Engineer: The target is a transferase from Fibrobacter sp. UWB4.

Target sequence: MRINPSMDINVGKHVWIGHDVKVLKGANVGNNSIVATGAIVTKNDYPSNVIIGGVGKILKENIDWCPQRI

Starting minibinder: DEAEEIAEIIVASIEAGAGESPERRVRVVIKINDDDTVTITVGGRSVTMSFPNPKEKREQIFRFLRRKFKRIRITKDGNIEFIIVKDN

The two are predicted to dock like this:
């Protein structure tokens, strides 16, 4: 059996992941991004600062998110 | 339709934050800023992003959001606010 390195999953720092997300092999999620609830993150190199939703879809780019201070 | 696309992106942000929050009641605040940015606060997190002319589309965005969320209102400050109650 061969292991294919291109099938690794990498999730960057400061990534906000919703519920019921499926991250498929070969998906690389850039830093500072949001993965919407129910998203299926298909094989791709997703850039930083995006919202990923649906089936491998980039819904919005150039977003900025942070924890809200209380 | 531009307002619908904006609303769908806002919904995606809200659902991510509500799903991540441990609370069953999650307060949502959507602020349309003077610099054509929109800030969505949900589940103790805020996301800011730019849209074309969001102030002009506030009422249309509100109408689309009202179809998905209950007890949604526009405050005196022009914010769109509501509470999500998560079912089991």
């Amino acid at each position: 059996m061969r292991i294919n390195p291109s099938m690794d999953i990498n999730v960057g720092k400061h990534v906000w992941i919703g519920h019921d997300v499926k991250v498929l092999k070969g998906a690389n999620v850039g830093n500072n991004s949001i993965v919407a609830t129910g998203a299926i993150v298909t094989k791709n190199d997703y850039p930083s600062n995006v919202i990923i939703g649906g089936v491998g879809k980039i819904l919005k780019e150039n977003i900025d998110w942070c924890p809200q201070r209380i | 339709d531009e307002a619908e696309e904006i609303a769908e992106i806002i919904v995606a942000s809200i659902e991510a934050g509500a799903g991540e929050s441990p609370e069953r009641r999650v307060r949502v605040v959507i602020k349309i800023n003077d610099d054509d940015t929109v800030t969505i606060t949900v589940g103790g997190r805020s996301v800011t992003m730019s849209f074309p002319n969001p102030k002009e589309k506030r009422e249309q965005i509100f109408r689309f959001l009202r179809r998905k969320f209950k007890r949604i209102r526009i405050t005196k400050d022009g914010n769109i606010e509501f509470i999500i109650v998560k079912d089991n």

Analyst: Every structure and binding outcome here is predicted from computed models of the two proteins together, and none is measured.

Engineer: The first trial is F51→L, in the binder's third strand, where phenylalanine rests against the target's K60. What happens?

Analyst: Predicted affinity is far lower, and no reliable complex emerges. The flat ring may cover the hydrocarbon part of the lysine in a way that branched leucine cannot.

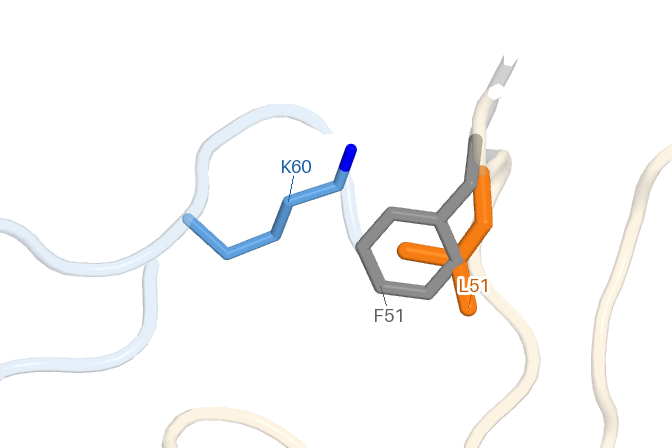
F51→L beside target K60, with the old side chain gray, the new one orange and target residues blue. These views use one predicted model apiece and draw its polar contacts as dashes; the text counts only contacts that most of the models share.

Engineer: Next door, binder S50 has a backbone hydrogen bond with target K60. How does S50→K fare?

Analyst: It comes out behind the starting design. That bond survives, but binder G19 loses its bond to target H19, and binder V42 leaves target W16 as binder E20 meets it. The binder may settle differently, though the local contacts don't say why.

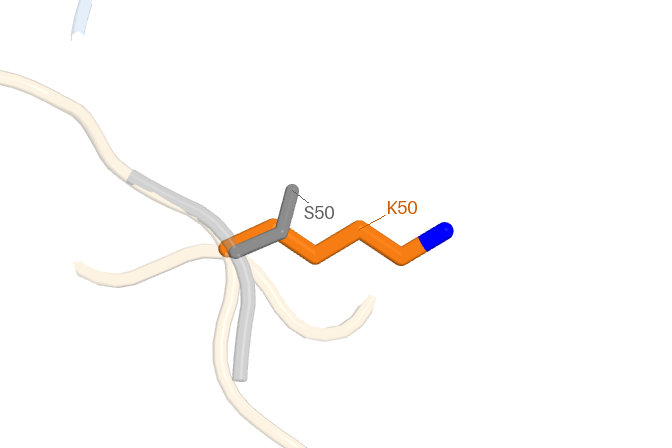
S50→K, with no target residue near enough to draw.

Engineer: In the binder's first helix, I9 lies against target L59 and K60. What about I9→Q?

Analyst: That is a much poorer predicted binder, with no dependable placement on the target. A polar amide probably suits the nonpolar surface of a leucine and a lysine stem badly.

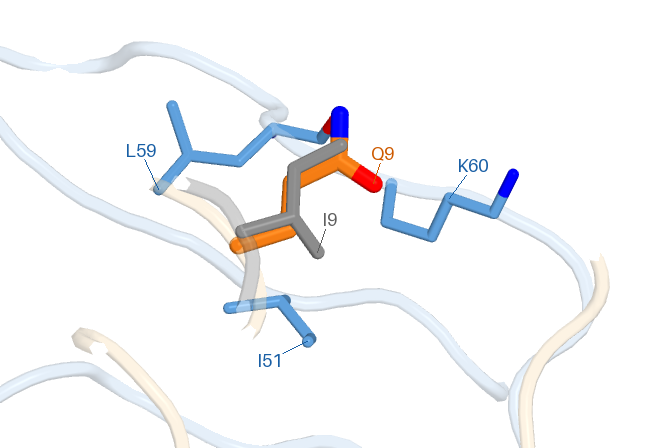
I9→Q with target I51, L59 and K60.

Engineer: F51→Y adds a hydroxyl to the binder ring that meets target K60. What is the result?

Analyst: It is predicted to be strongly deleterious, and the bound arrangement becomes uncertain. An aromatic ring alone is apparently insufficient, and the hydroxyl may bring unwelcome length or polarity.

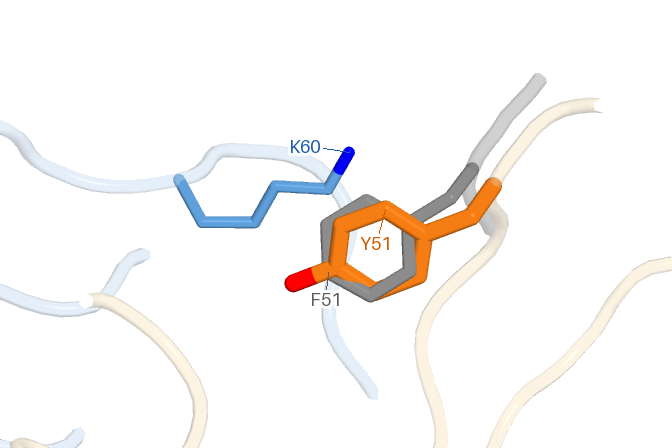
F51→Y next to target K60.

Engineer: A12, in the binder's first helix, only grazes target A36, I51 and L59. What does A12→M do?

Analyst: It falls far behind the start and yields no trustworthy complex. Light contact need not mean spare room: alanine may let the helix sit closer than the much longer methionine allows.

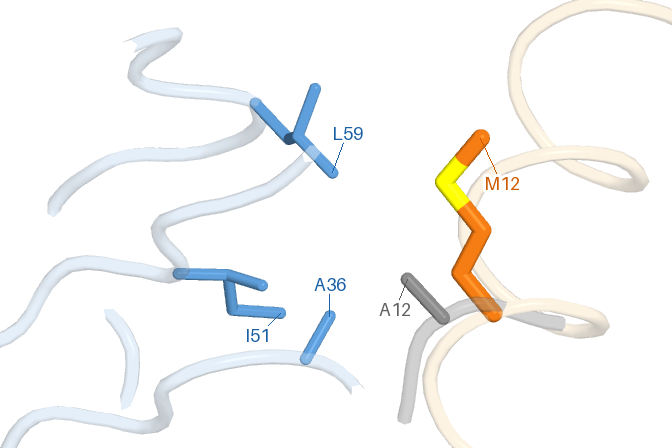
A12→M among target A36, I51 and L59.

Engineer: S13→V/G19→A/E20→N changes the same helix. Beforehand, S13 brushes target W16 and I51, G19 has a backbone hydrogen bond with target H19, and E20 lightly touches target W16, I17 and H19. How does it compare?

Analyst: Predicted affinity is far higher, and this becomes the running best. Binder V13 still makes only light contact, while A19 packs against target H19 and N20 hydrogen-bonds to target W16. Elsewhere, target W16 loses its backbone bond with binder A16 and its packing with V42, and binder V47 leaves target I63. Alanine may steady the helix relative to glycine, and asparagine may fit better than charged glutamate, but no mutation can be credited separately.

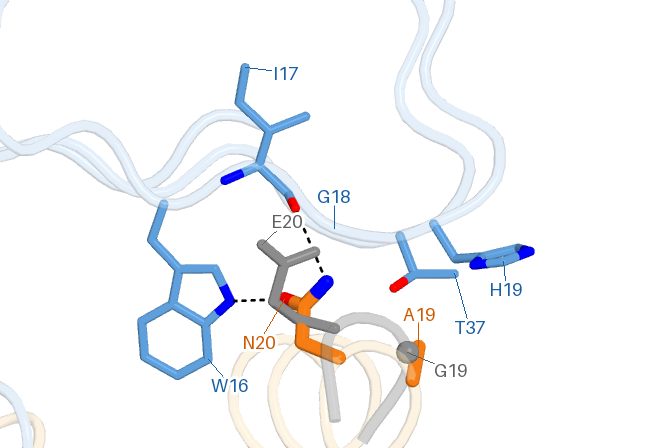
E20→N and G19→A with target W16, I17, G18, H19 and T37.

Engineer: On that running best, the helix's A16 sits against target W16. How does A16→Y turn out?

Analyst: It is far inferior by the score, and the binder cannot be placed with confidence. As at binder position 12, a bulky side chain probably has no room between helix and target.

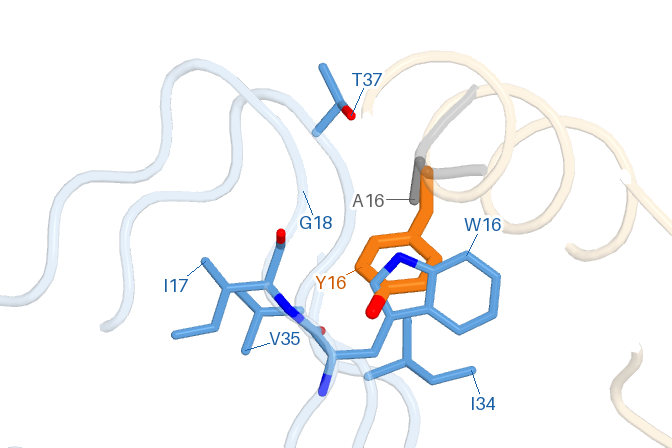
A16→Y laid onto the earlier design's pose, with target W16, I17, G18, I34, V35 and T37.

Engineer: And I9→L, at the binder position touching target L59 and K60?

Analyst: Predicted affinity is lower. Leucine reaches the same partners, so the contacts leave the drop unexplained. Taken with the glutamine result, it suggests that isoleucine's shape matters along with its nonpolar character.

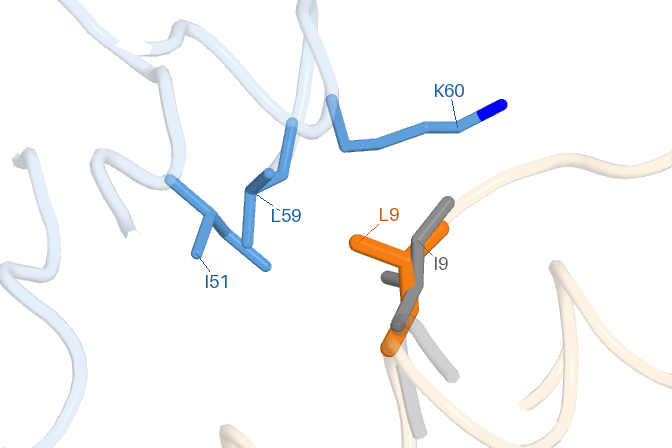
I9→L with target I51, L59 and K60.

Engineer: Next is A16→S/V47→D/F51→T. Binder A16 meets target W16, V47 in the third strand meets target W16, I34 and W65, and F51 meets target K60. What is predicted?

Analyst: The variant is a far poorer predicted binder, without a credible bound arrangement. Each mutation makes a nonpolar contact more polar. Burying aspartate among tryptophans and an isoleucine could be especially costly, although this trial cannot apportion the blame.

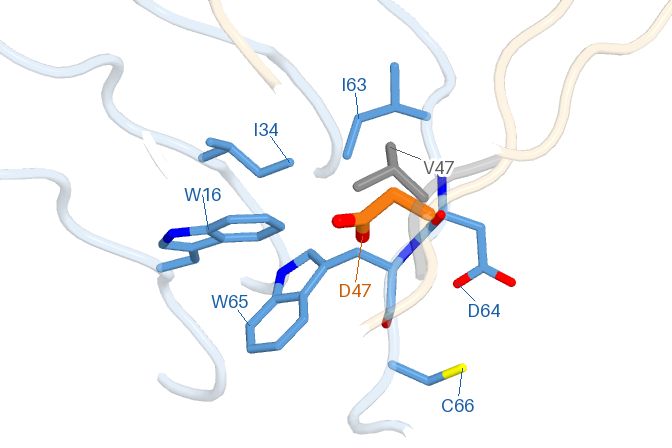
V47→D laid onto the earlier design's pose, with target W16, I34, I63, D64, W65 and C66.

Engineer: F51→Y comes up again, now with the altered helix, and the phenylalanine still lies on target K60. What happens here?

Analyst: It comes out behind the running best, though the drop is less severe than before. This time the modelled complex holds, with tyrosine against target K60. The altered helix may help the interface tolerate it, but both backgrounds favor phenylalanine.

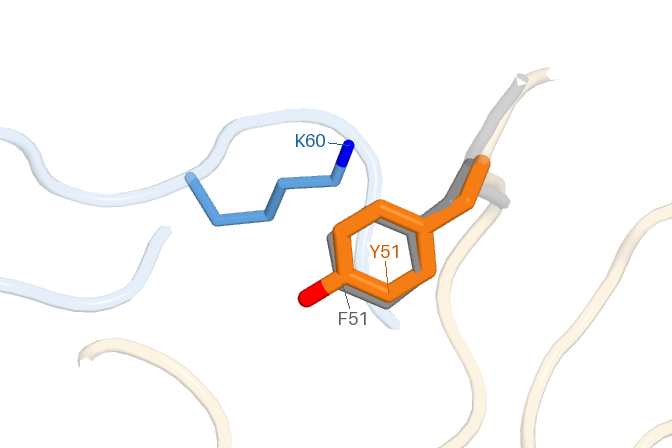
F51→Y alongside target K60.

Engineer: T48, in the binder's third strand, pairs backbone to backbone with target D64. What follows from T48→K?

Analyst: The mutation is predicted to be beneficial and joins the running best. The backbone hydrogen bond remains, and no new contact appears. Lysine's positive charge may be attracted to the nearby aspartate, but that is an inference, as no salt bridge is seen.

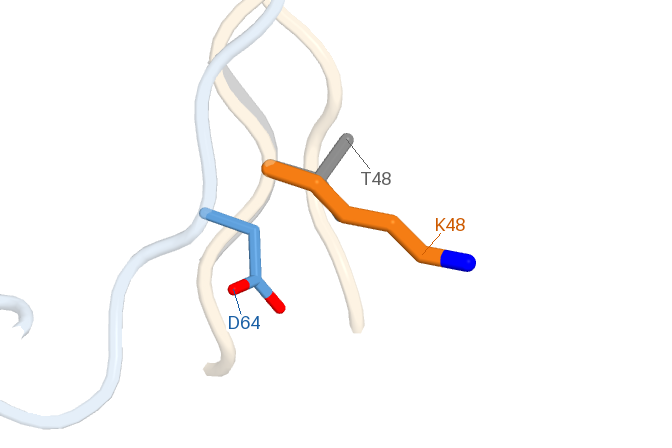
T48→K near target D64.

Engineer: Now consider T41→L/R45→M/S50→Q. T41, in the binder's second strand, touches target Q68. In the third, R45 lies against target W16 and W65, and S50 has its backbone bond with target K60. How does the set do?

Analyst: It is inferior by the score. Those contacts all persist, and backbone hydrogen bonds form between binder M45 and target Q68 and between binder A16 and target W16. However, binder M49 loses its packing with target I51. That loss may outweigh the added bonds, but which mutation is responsible is unclear.

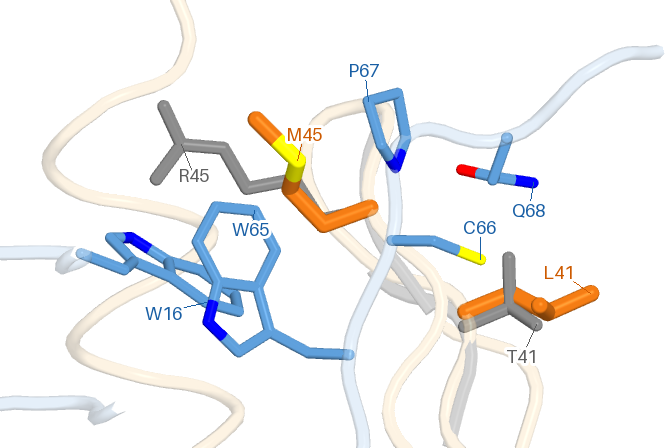
R45→M and T41→L with target W16, W65, C66, P67 and Q68.

Engineer: What about R45→K alone, where the binder's arginine rests on target W16 and W65?

Analyst: Predicted affinity is lower, although lysine still touches both tryptophans. It keeps the positive charge but lacks arginine's flat end group, which may sit more comfortably against aromatic rings.

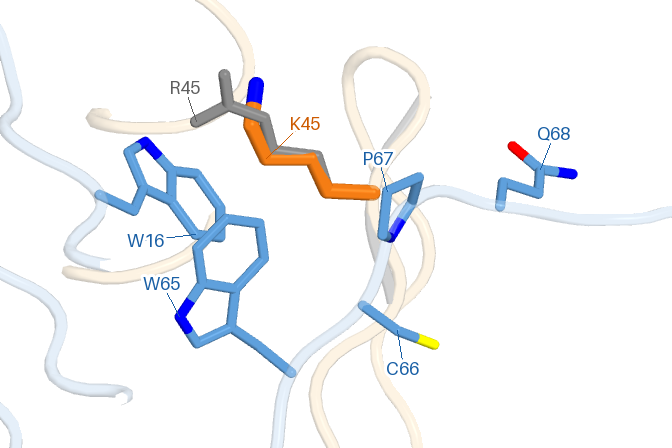
R45→K with target W16, W65, C66, P67 and Q68.

Engineer: T41→S removes a methyl group from the binder residue touching target Q68. Does it matter?

Analyst: It is predicted to be neutral, so the running best keeps threonine. Serine hydrogen-bonds to target Q68 instead of packing against it, apparently an even exchange.

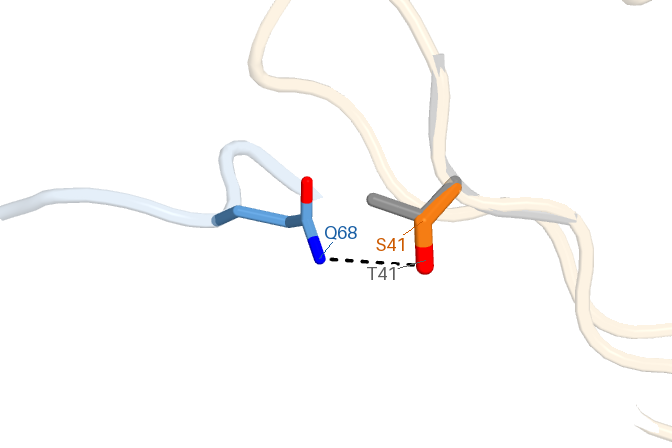
T41→S beside target Q68.

Engineer: M49, in the binder's third strand, nestles among target I51, K60 and I63. How does M49→K compare?

Analyst: It comes out far behind, with no reliable docking. Lysine is similarly long and flexible, but it would probably put a charge between nonpolar isoleucines and close to another lysine.

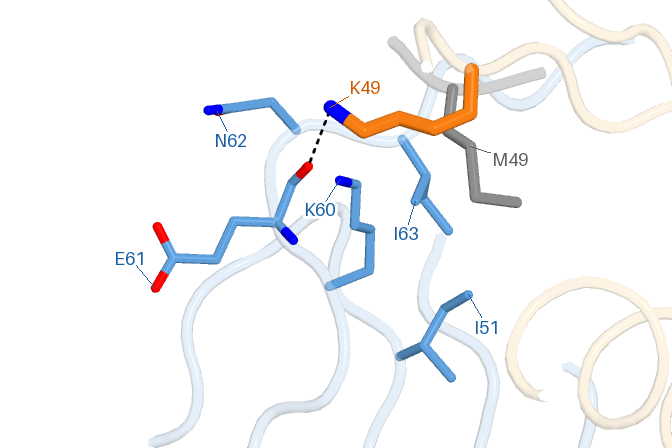
M49→K with target I51, K60, E61, N62 and I63.

Engineer: R45→E reverses the charge of the binder residue lying on target W16 and W65. What is the outcome?

Analyst: This is a better predicted binder and becomes the running best. Binder E45 hydrogen-bonds to target H14 and keeps touching W16, though no longer W65. Binder V13, A19 and N20 gain packing with target I34, G18 and W16, respectively. Meanwhile, binder I9 leaves target L59, binder V47 leaves target W16, and the backbone bond between binder G44 and target Q68 disappears. Glutamate can accept a hydrogen bond from histidine, which may explain its advantage over arginine and lysine, although the wider rearrangement could also contribute.

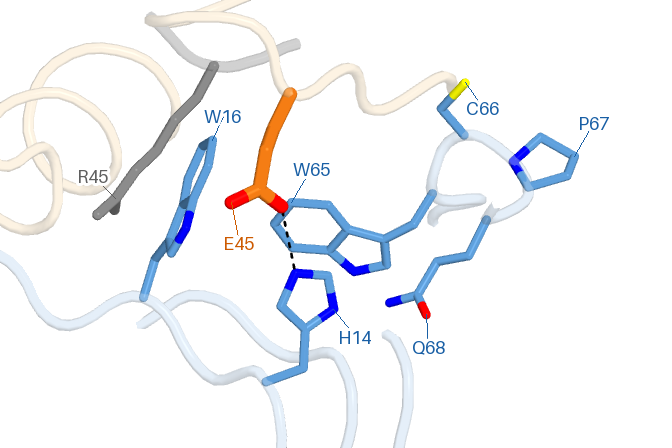
R45→E with target H14, W16, W65, C66, P67 and Q68.

Engineer: Which design is best overall?

Analyst: The one carrying S13→V/G19→A/E20→N/R45→E/T48→K. Its predicted affinity is far higher than the start's, and its interface is modelled with confidence.

Final sequence: DEAEEIAEIIVAVIEAGAANSPERRVRVVIKINDDDTVTITVGGESVKMSFPNPKEKREQIFRFLRRKFKRIRITKDGNIEFIIVKDN

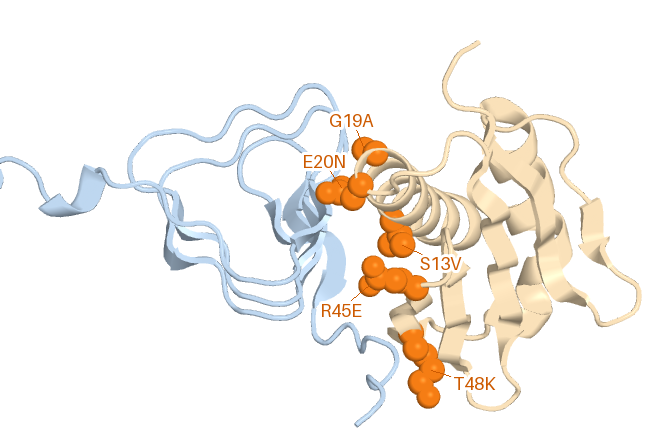
The whole final complex, with the target pale blue, the binder pale orange and side chains that differ from the start as orange spheres.

Engineer: So what does this target want from a binder?

Analyst: The predictions favor a strand held by backbone hydrogen bonds, with a closely fitting helix alongside. Binder S46, K48 and S50 make those bonds to target C66, D64 and K60. Side chains still matter there: lysine is preferred to threonine at 48, near the aspartate, while serine is preferred to lysine at 50.

The alternating strand positions supply nonpolar packing: binder V47 against target I63 and W65, M49 against target I51, K60 and I63, and F51 against target K60. At binder position 45, glutamate is favored, reaching target H14 while touching W16.

On the helix, the predictions favor isoleucine at 9, beside target K60, and small alanines at 12 and 16, against target A36 and W16. Binder V13, A19 and N20 are supported as a group, with N20 ending up against target W16 and hydrogen-bonded to the backbone of target I17.

They disfavor bulk at binder positions 12 and 16, polarity at 9, and charge at 49 and probably 47. Even conservative replacements, such as leucine at 9, lysine for arginine at 45, or tyrosine at 51, lower predicted affinity.